# Mutating a helical minibinder against an Endozoicomonas head-tail connector protein

## The starting design

The starting design is a 91-residue minibinder with four helices. Its target is a head-tail connector protein from Endozoicomonas, possibly a single domain of it.

Target sequence: MTDLLDLTLVKQHIRSDRDDEDDYLKVLAGASIETFQDFTNRTLVDGDTLPEDLVDDEVPMNLTIQQGLLLLIGHWYENREMTTERPLTEIPTATHALWSPYKWYHLGDVEEKTHDASR

Starting binder sequence: MEKFSKEEIRAIGNILADAIAGLMVMLMKALDEEGMEKFLEELAEADSLEEMIEVLRKFVEKLGNEELKKRFERVQRLFNFYKEAIEANKQ

Predicted structure:
Amino acid sequence: MTDLLDLTLVKQHIRSDRDDEDDYLKVLAGASIETFQDFTNRTLVDGDTLPEDLVDDEVPMNLTIQQGLLLLIGHWYENREMTTERPLTEIPTATHALWSPYKWYHLGDVEEKTHDASR
Amino acid sequence: MEKFSKEEIRAIGNILADAIAGLMVMLMKALDEEGMEKFLEELAEADSLEEMIEVLRKFVEKLGNEELKKRFERVQRLFNFYKEAIEANKQ
Repeated sequence: MTDLLDLTLVKQHIRSDRDDEDDYLKVLAGASIETFQDFTNRTLVDGDTLPEDLVDDEVPMNLTIQQGLLLLIGHWYENREMTTERPLTEIPTATHALWSPYKWYHLGDVEEKTHDASR
Repeated sequence: MEKFSKEEIRAIGNILADAIAGLMVMLMKALDEEGMEKFLEELAEADSLEEMIEVLRKFVEKLGNEELKKRFERVQRLFNFYKEAIEANKQ
């Protein structure tokens, strides 16, 4: 799961050159991916996955999904003093917007799923 | 009146989502702070793909950029095609 998001890129986004936070950043990266999947009801997979190899609700990682993940990680990192006491569930408005298009379409065997889950 | 496979519907939907998200990023880069805030506010109020696309159209028209207009036209065509594909499968 954290393989989907390069830790070096996370560090660049938050402007950290520290090496003693890697385990924490891996937790944030994993949590951000889970948040995407819960929000969109999609399964995020490797960006190199061919369209014919996709199954169920899979969507390949791309730069716009990645931007949403990085914004969320940055939000949590900037507020990290509070994350140990509260759930990692708050989504920045920009992340919400970037992810919303992925939740609003139908797969052949999932009727009107996006419509019902629009909130 | 052509029906589409599950894989084709998934591909069309993914392409549409990518096109919408890509245009959002372009708009976020083109808008100033006040425009960005209003853009995100209106997107948060959208309850469907159609409403979201209307918000995109509004802000593309506000900026008047020809490249953004071309990108929006592609989004509109993809959305129309997606709707047709879904309708064709309601048999």

Every structure and binding effect described here is a computational prediction rather than a measurement.

The binder's first helix lies across the target, reaching Val55 and Leu107 at one end and a helical surface formed by Thr64, Ala97, Leu98, Pro101 and Tyr102 at the other. Its second helix meets target Thr93, Ala94 and Ala97, its third Ser100, Pro101 and Trp104, and its fourth Tyr105.

All mutations are in the binder. Each round modifies the incumbent, the best design so far, and is judged against it.

## Round 1: R10G/A17K

In helix 1, Arg10 packs against target Val55 and Leu107 and hydrogen-bonds to the Asp56 backbone, while Ala17 rests on target Pro101 and Tyr102. For R10G/A17K, the predicted binding verdict is strongly unfavorable, and the starting design stays.

No reliable pose emerges. Glycine removes a side chain and tends to destabilize helices, and lysine may be too large for the alanine's place. Either could be responsible.

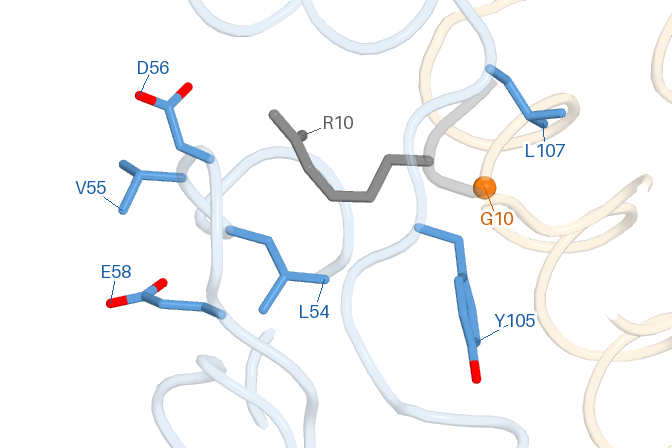
R10G near target Val55, Asp56 and Leu107, with the old side chain gray, the new one orange and target residues blue. Dashes in these pictures mark polar contacts in a single prediction; a bond that most other predictions lack is treated as absent in the text.

## Round 2: I20Y/M28Q/L49S

Ile20 and Met28 in helix 1 contact target Pro101 and Leu98, respectively, and Leu49 in helix 3 contacts target Trp104. Under I20Y/M28Q/L49S, predicted affinity falls sharply, and the mutations are discarded.

The binder cannot be placed with confidence. Replacing these nonpolar side chains with bulkier or more polar ones probably disrupts packing, though their effects cannot be separated.

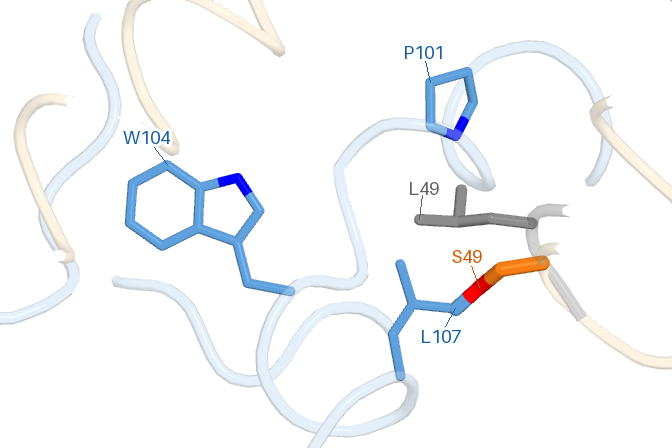
L49S with target Pro101, Trp104 and Leu107.

## Round 3: K6R/G13R/L43M

Lys6 and Gly13 in helix 1 only graze target Asp56 and Tyr105, respectively. Leu43 in helix 2 lies against target Ala97. The modelled grip of the K6R/G13R/L43M variant tightens greatly, and it becomes the incumbent.

Arg6 forms a salt bridge with target Asp56. Arg13 hydrogen-bonds to the target backbone at Pro101 and Lys103 and packs against Trp104, while Met43 keeps the Ala97 contact. The pose shifts: binder Ala44 gains packing and a backbone hydrogen bond with target His96, Leu40 trades target Thr93 for Ala97, and Leu49 leaves target Trp104. Arginine is well suited to reaching backbone carbonyls where a target helix ends, but no single mutation can be credited.

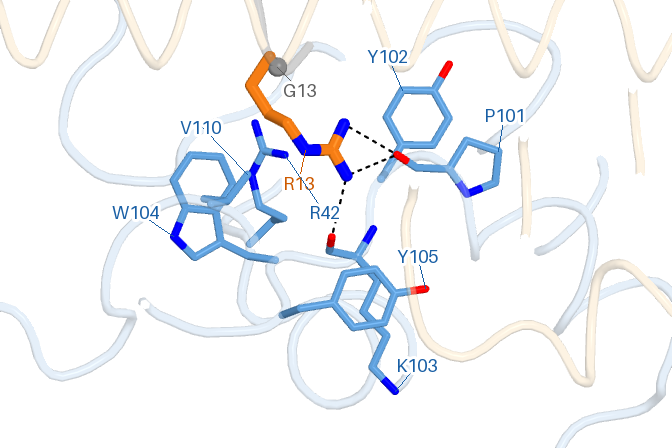
G13R with target Pro101, Tyr102, Lys103 and Trp104.

## Round 4: R6F/D47N/L49N

Arg6 pairs with target Asp56. Asp47, in a binder loop, skims target Tyr105, and Leu49 now only brushes Tyr105 and Val110. The computed binding verdict on R6F/D47N/L49N is neutral, so the incumbent stands.

Phe6 packs against target Asp56, Trp104 and Val110. Asn49 packs against Tyr105, which Asn47 still only skims, and binder Ala21 gains contact with target Pro101. The new packing may offset the lost salt bridge.

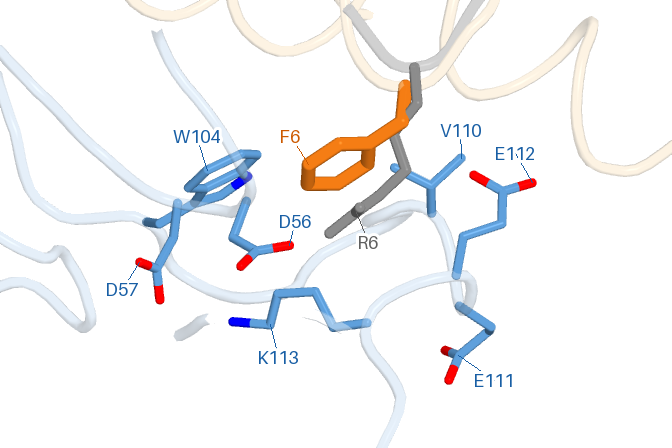
R6F with target Asp56, Trp104 and Val110.

## Round 5: L49K

Leu49, with its light contacts to target Tyr105 and Val110, now changes alone. Under L49K, expected affinity drops steeply, and leucine is kept.

No dependable pose is found. Since neutral asparagine was tolerated in round 4, polarity alone is an unlikely cause. Lysine's length or its positive charge near target Lys103 may be the problem.

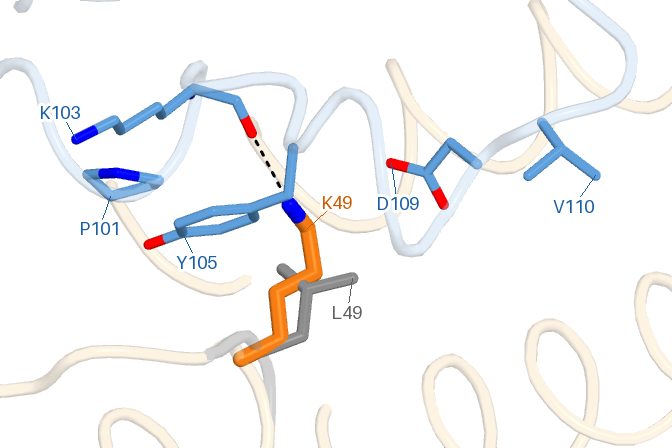
L49K with target Lys103, Tyr105 and Val110.

## Round 6: A21L

Ala21 in helix 1 sits against target Thr64 and Tyr102. The predicted grip of the A21L variant loosens greatly, and the incumbent remains.

Leu21 touches the same residues, but binder Met24 loses target Leu98 and Met43 loses target Ala97. The larger side chain probably acts as a wedge, holding neighboring surfaces apart.

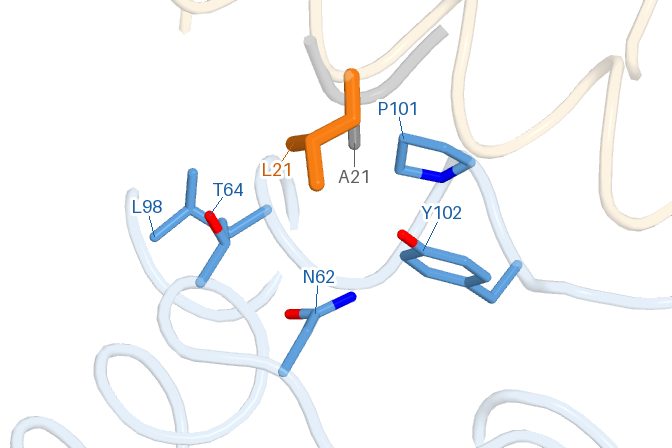
A21L with target Thr64, Leu98 and Tyr102.

## Round 7: M52F

Met52 in helix 3 contacts target Ser100, Pro101 and Tyr105. For M52F, the modelled binding verdict is strongly unfavorable, and methionine stays.

Phe52 retains Ser100 and Pro101 but loses Tyr105, and binder Ala44 comes away from target Ala97. A rigid ring apparently cannot follow this surface as flexible methionine does.

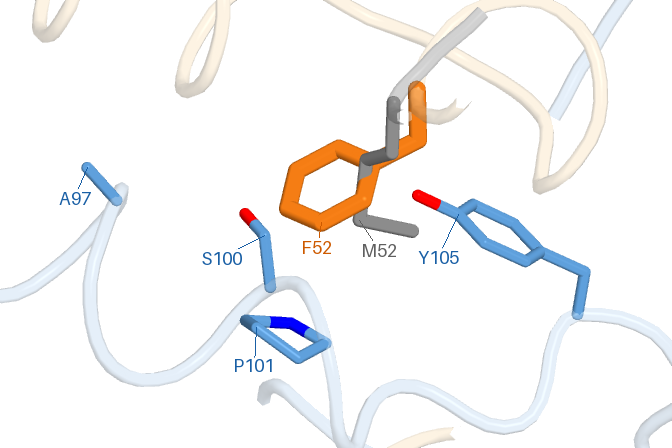
M52F with target Ser100, Pro101 and Tyr105.

## Round 8: A17M/Y82I

Ala17 rests on target Pro101 and Tyr102, and Tyr82 in helix 4 now lies against target Val110. Under A17M/Y82I, computed affinity goes far down, and neither mutation is kept.

The pose is uncertain. As in round 1, a long side chain at position 17 may crowd the target, although losing the Tyr82 ring could also contribute.

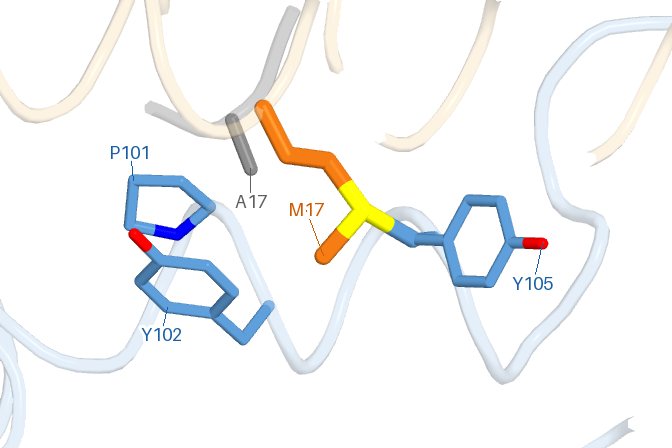
A17M with target Pro101, Tyr102 and Tyr105.

## Round 9: R13F/D18K/L40Y

Arg13 bonds to the target backbone and touches Trp104, Asp18 in helix 1 hydrogen-bonds to target Tyr102, and Leu40 covers target Ala94 and Ala97. The grip of the R13F/D18K/L40Y variant is predicted to loosen greatly, so the incumbent holds.

Phe13 packs against target Arg42, Tyr102, Trp104 and Tyr105, Lys18 hardly reaches Tyr102, and Tyr40 keeps both alanine contacts. The pose shifts, adding some packing elsewhere, but binder Ala21 loses target Tyr102 and Ala44 loses its hydrogen bond and its contact with target Ala97. Added aromatic packing seems a poor substitute for the lost hydrogen bonds.

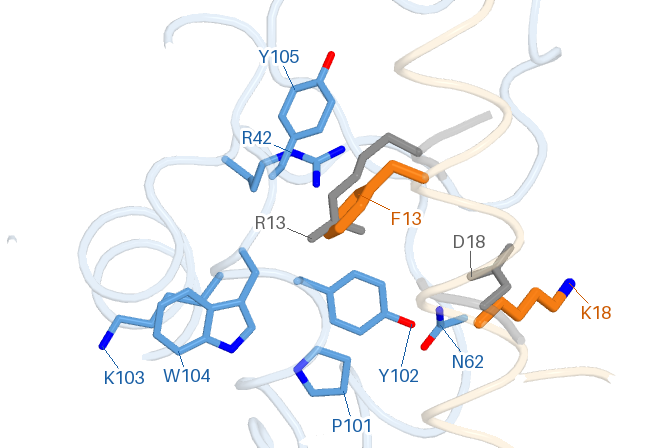
R13F/D18K with target Arg42, Asn62, Tyr102 and Trp104.

## Round 10: A21P

Ala21 faces target Thr64 and Tyr102 from within helix 1. The predicted binding verdict on A21P is heavily unfavorable, and alanine is retained.

No credible pose results. Proline lacks the amide hydrogen needed for helical bonding and probably distorts the binder's main contact helix.

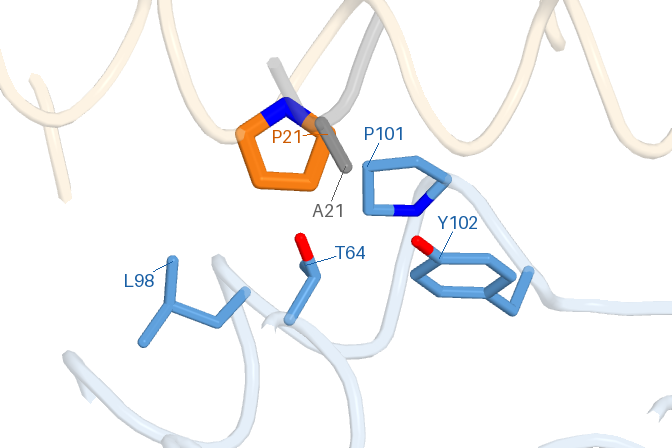
A21P with target Thr64, Pro101 and Tyr102.

## Round 11: V25F/A44E

Val25 in helix 1 just reaches target Thr64. Ala44 packs against target His96 and Ala97 and makes a backbone hydrogen bond with His96. Under V25F/A44E, modelled affinity declines sharply, leaving the incumbent in place.

Phe25 gains packing with target Thr64, Gln67 and Leu98. Glu44, however, keeps only the His96 packing, and binder Met43 loses target Ala97. Either larger residue could be lifting helix 2 away.

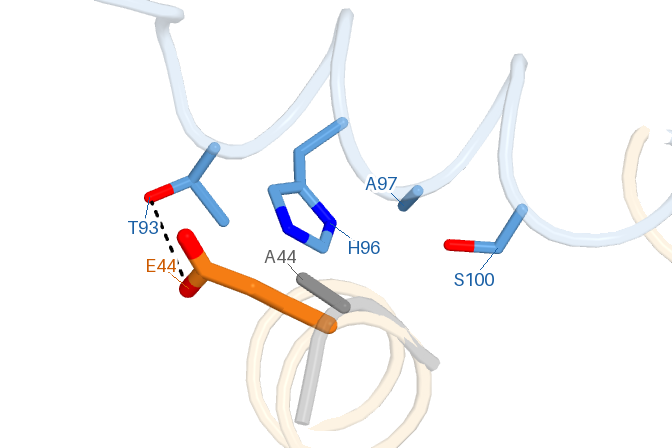
A44E with target Thr93, His96 and Ala97.

## Round 12: D47L

The loop residue Asp47 has only a glancing contact with target Tyr105. The predicted grip of the D47L variant neither tightens nor loosens appreciably, and the mutation is not adopted.

Leu47 makes the same marginal contact. Together with asparagine in round 4, this suggests a peripheral position that accepts varied chemistry.

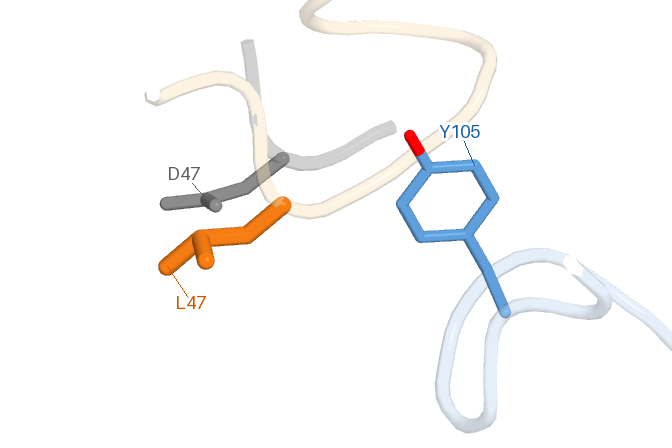
D47L with target Tyr105.

## Round 13: A17K/S48I/Y82F

Ala17 contacts target Pro101 and Tyr102, the loop residue Ser48 grazes target Tyr105, and Tyr82 contacts target Val110. For A17K/S48I/Y82F, the computed binding verdict is strongly unfavorable, and all three are discarded.

The model settles on no trustworthy pose. Every variant so far with a long residue at position 17 shares this result, suggesting crowding, though each carries other mutations.

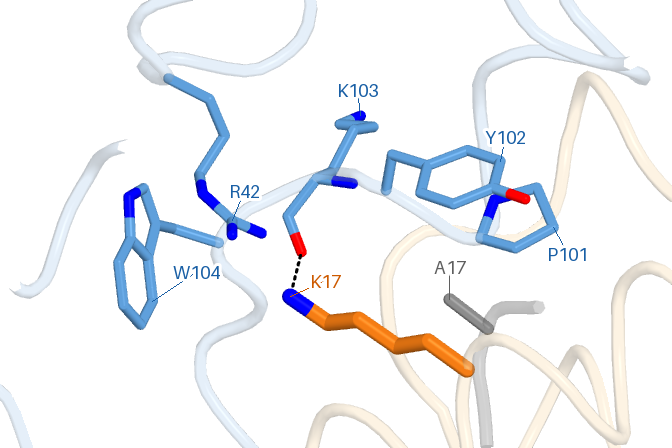
A17K with target Arg42, Pro101 and Tyr102.

## Round 14: M24P/E41Q/I86E

Met24 in helix 1 spans target Ala97, Leu98 and Pro101. Glu41 in helix 2 brushes target Thr93, and Ile86 in helix 4 packs against target Val110. Under M24P/E41Q/I86E, predicted affinity falls steeply, and the incumbent is unchanged.

Pro24 reaches only Ala97, Gln41 has no stable contact, and Glu86 merely skirts target Leu107, Gly108 and Asp109. Binder Met28 and Leu40 gain target Ala94 and Thr93, respectively, but Leu40 loses Ala97 and Ala44 loses His96. Reduced nonpolar packing and a proline within the helix are both plausible causes.

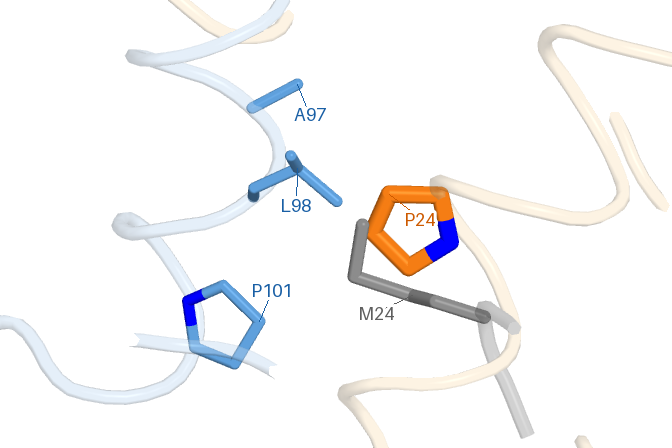
M24P with target Ala97, Leu98 and Pro101.

## Round 15: E7R/E54A

Neither Glu7 in helix 1 nor Glu54 in helix 3 has a lasting target contact. The modelled grip of the E7R/E54A variant tightens, and it becomes the incumbent.

Arg7 lightly touches target Pro51 and Glu52, while Ala54 makes no stable contact. Binder Arg13 gains a salt bridge with target Glu112, and Leu49 and Tyr82 gain packing with target Leu107. The mutated residues' own contacts explain little, but a less negative binder may suit this acidic target.

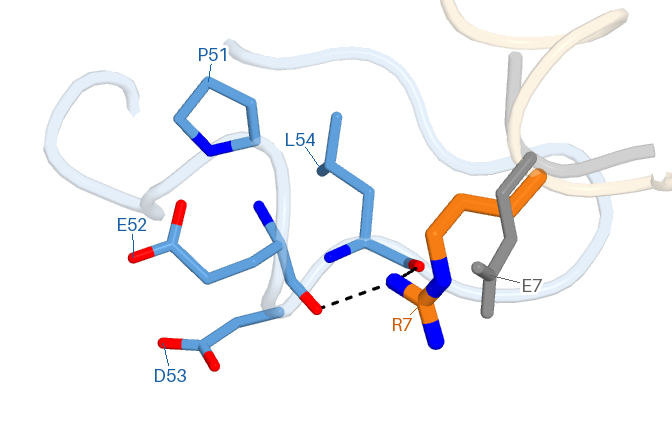
E7R with target Pro51, Glu52 and Asp53.

## Round 16: N14L

Asn14 in helix 1 hydrogen-bonds to target Arg42. For N14L, the predicted binding verdict is favorable, and the mutation joins the incumbent.

Leu14 packs against Val59 on a target strand. Binder Arg13 loses its packing with target Trp104 and lies close to the like-charged Arg42, and Leu49 loses target Leu107. Covering the nonpolar valine apparently outweighs these changes and the lost hydrogen bond.

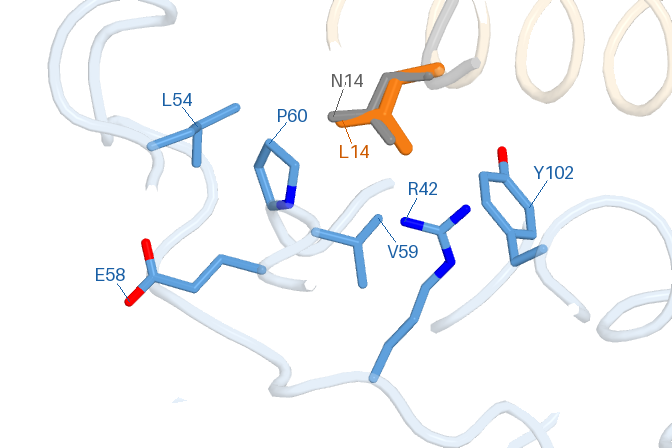
N14L with target Arg42, Val59 and Pro60.

## Round 17: R13L/A46V

Arg13, though near target Arg42, bonds to the target's Pro101 and Lys103 backbone and pairs with Glu112. The loop residue Ala46 skims target Tyr105. Under R13L/A46V, computed affinity drops greatly, and the incumbent stays.

Leu13 only grazes target Trp104, and Val46 has no stable contact. The pose shifts: binder Leu40 gains target Thr93, but it and Met43 lose Ala97, and Met24 loses target Leu98. As in round 9, the arginine's polar bonds appear to hold the pose, although neither round isolates them.

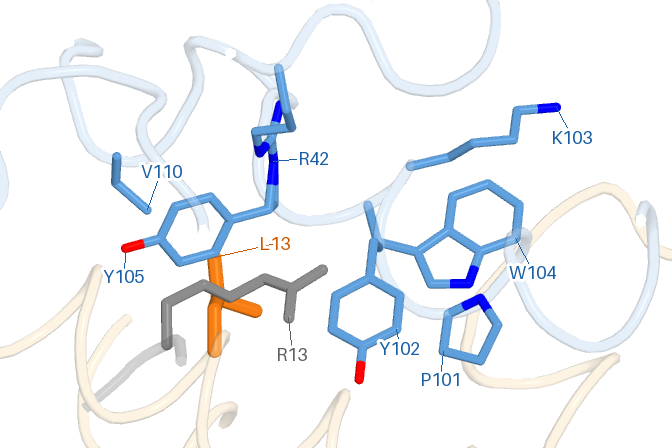
R13L with target Arg42, Pro101, Lys103 and Trp104.

## Round 18: A17S

Ala17, against target Pro101 and Tyr102, changes alone. The predicted grip of the A17S variant loosens, and alanine is kept.

Ser17 preserves both contacts and adds a hydrogen bond to the Pro101 backbone, while binder Arg13 regains target Trp104. These contacts do not explain the decline. Burying a hydroxyl, or serine's weaker preference for helices, may cost more than the bond returns.

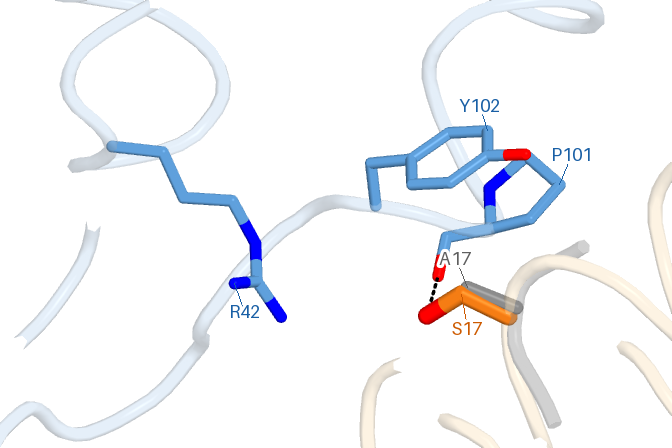
A17S with target Arg42, Pro101 and Tyr102.

## The final design

The best design is the round 16 variant, carrying K6R/E7R/G13R/N14L/L43M/E54A.

Final binder sequence: MEKFSRREIRAIRLILADAIAGLMVMLMKALDEEGMEKFLEEMAEADSLEEMIAVLRKFVEKLGNEELKKRFERVQRLFNFYKEAIEANKQ

It is predicted to bind far better than the starting design, and its interface is modelled with confidence. Binder Arg7 hydrogen-bonds to the backbone of target Glu52, and Tyr82 to target Glu112. In helix 4, Phe79, Tyr82, Lys83, Ile86 and Lys90 together cover target Leu107 and Val110.

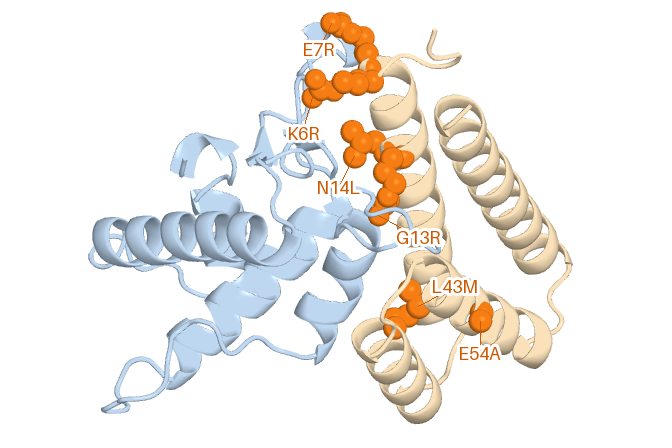
The final complex, with the target pale blue, the binder pale orange and side chains that differ from the start as orange spheres.

## What this target wants from a binder

The predictions favor an unbroken helix fitted closely over target Thr64, Pro101 and Tyr102, with small, nonpolar alanines at binder positions 17 and 21. They favor leucine at position 14 against target Val59 and flexible methionine at 52 against Ser100, Pro101 and Tyr105.

Combined mutations give less direct support to arginine at binder position 13, bonding to the target backbone and Glu112, and aspartate at 18, bonding to target Asn62 and Tyr102. The same holds for reduced negative charge, a small residue at 44 beside target His96, and nonpolar packing from positions 20, 24, 40 and 43 along the target's Ala94 to Pro101 surface and from 86 onto Val110. Position 47 appears permissive.

The predictions disfavor proline in the contact helix, added bulk or polarity at the close-fitting alanines, lysine at position 49 and phenylalanine at 52. A new local contact appears to be worth little when it displaces the binder from target His96, Ala97 or Leu98.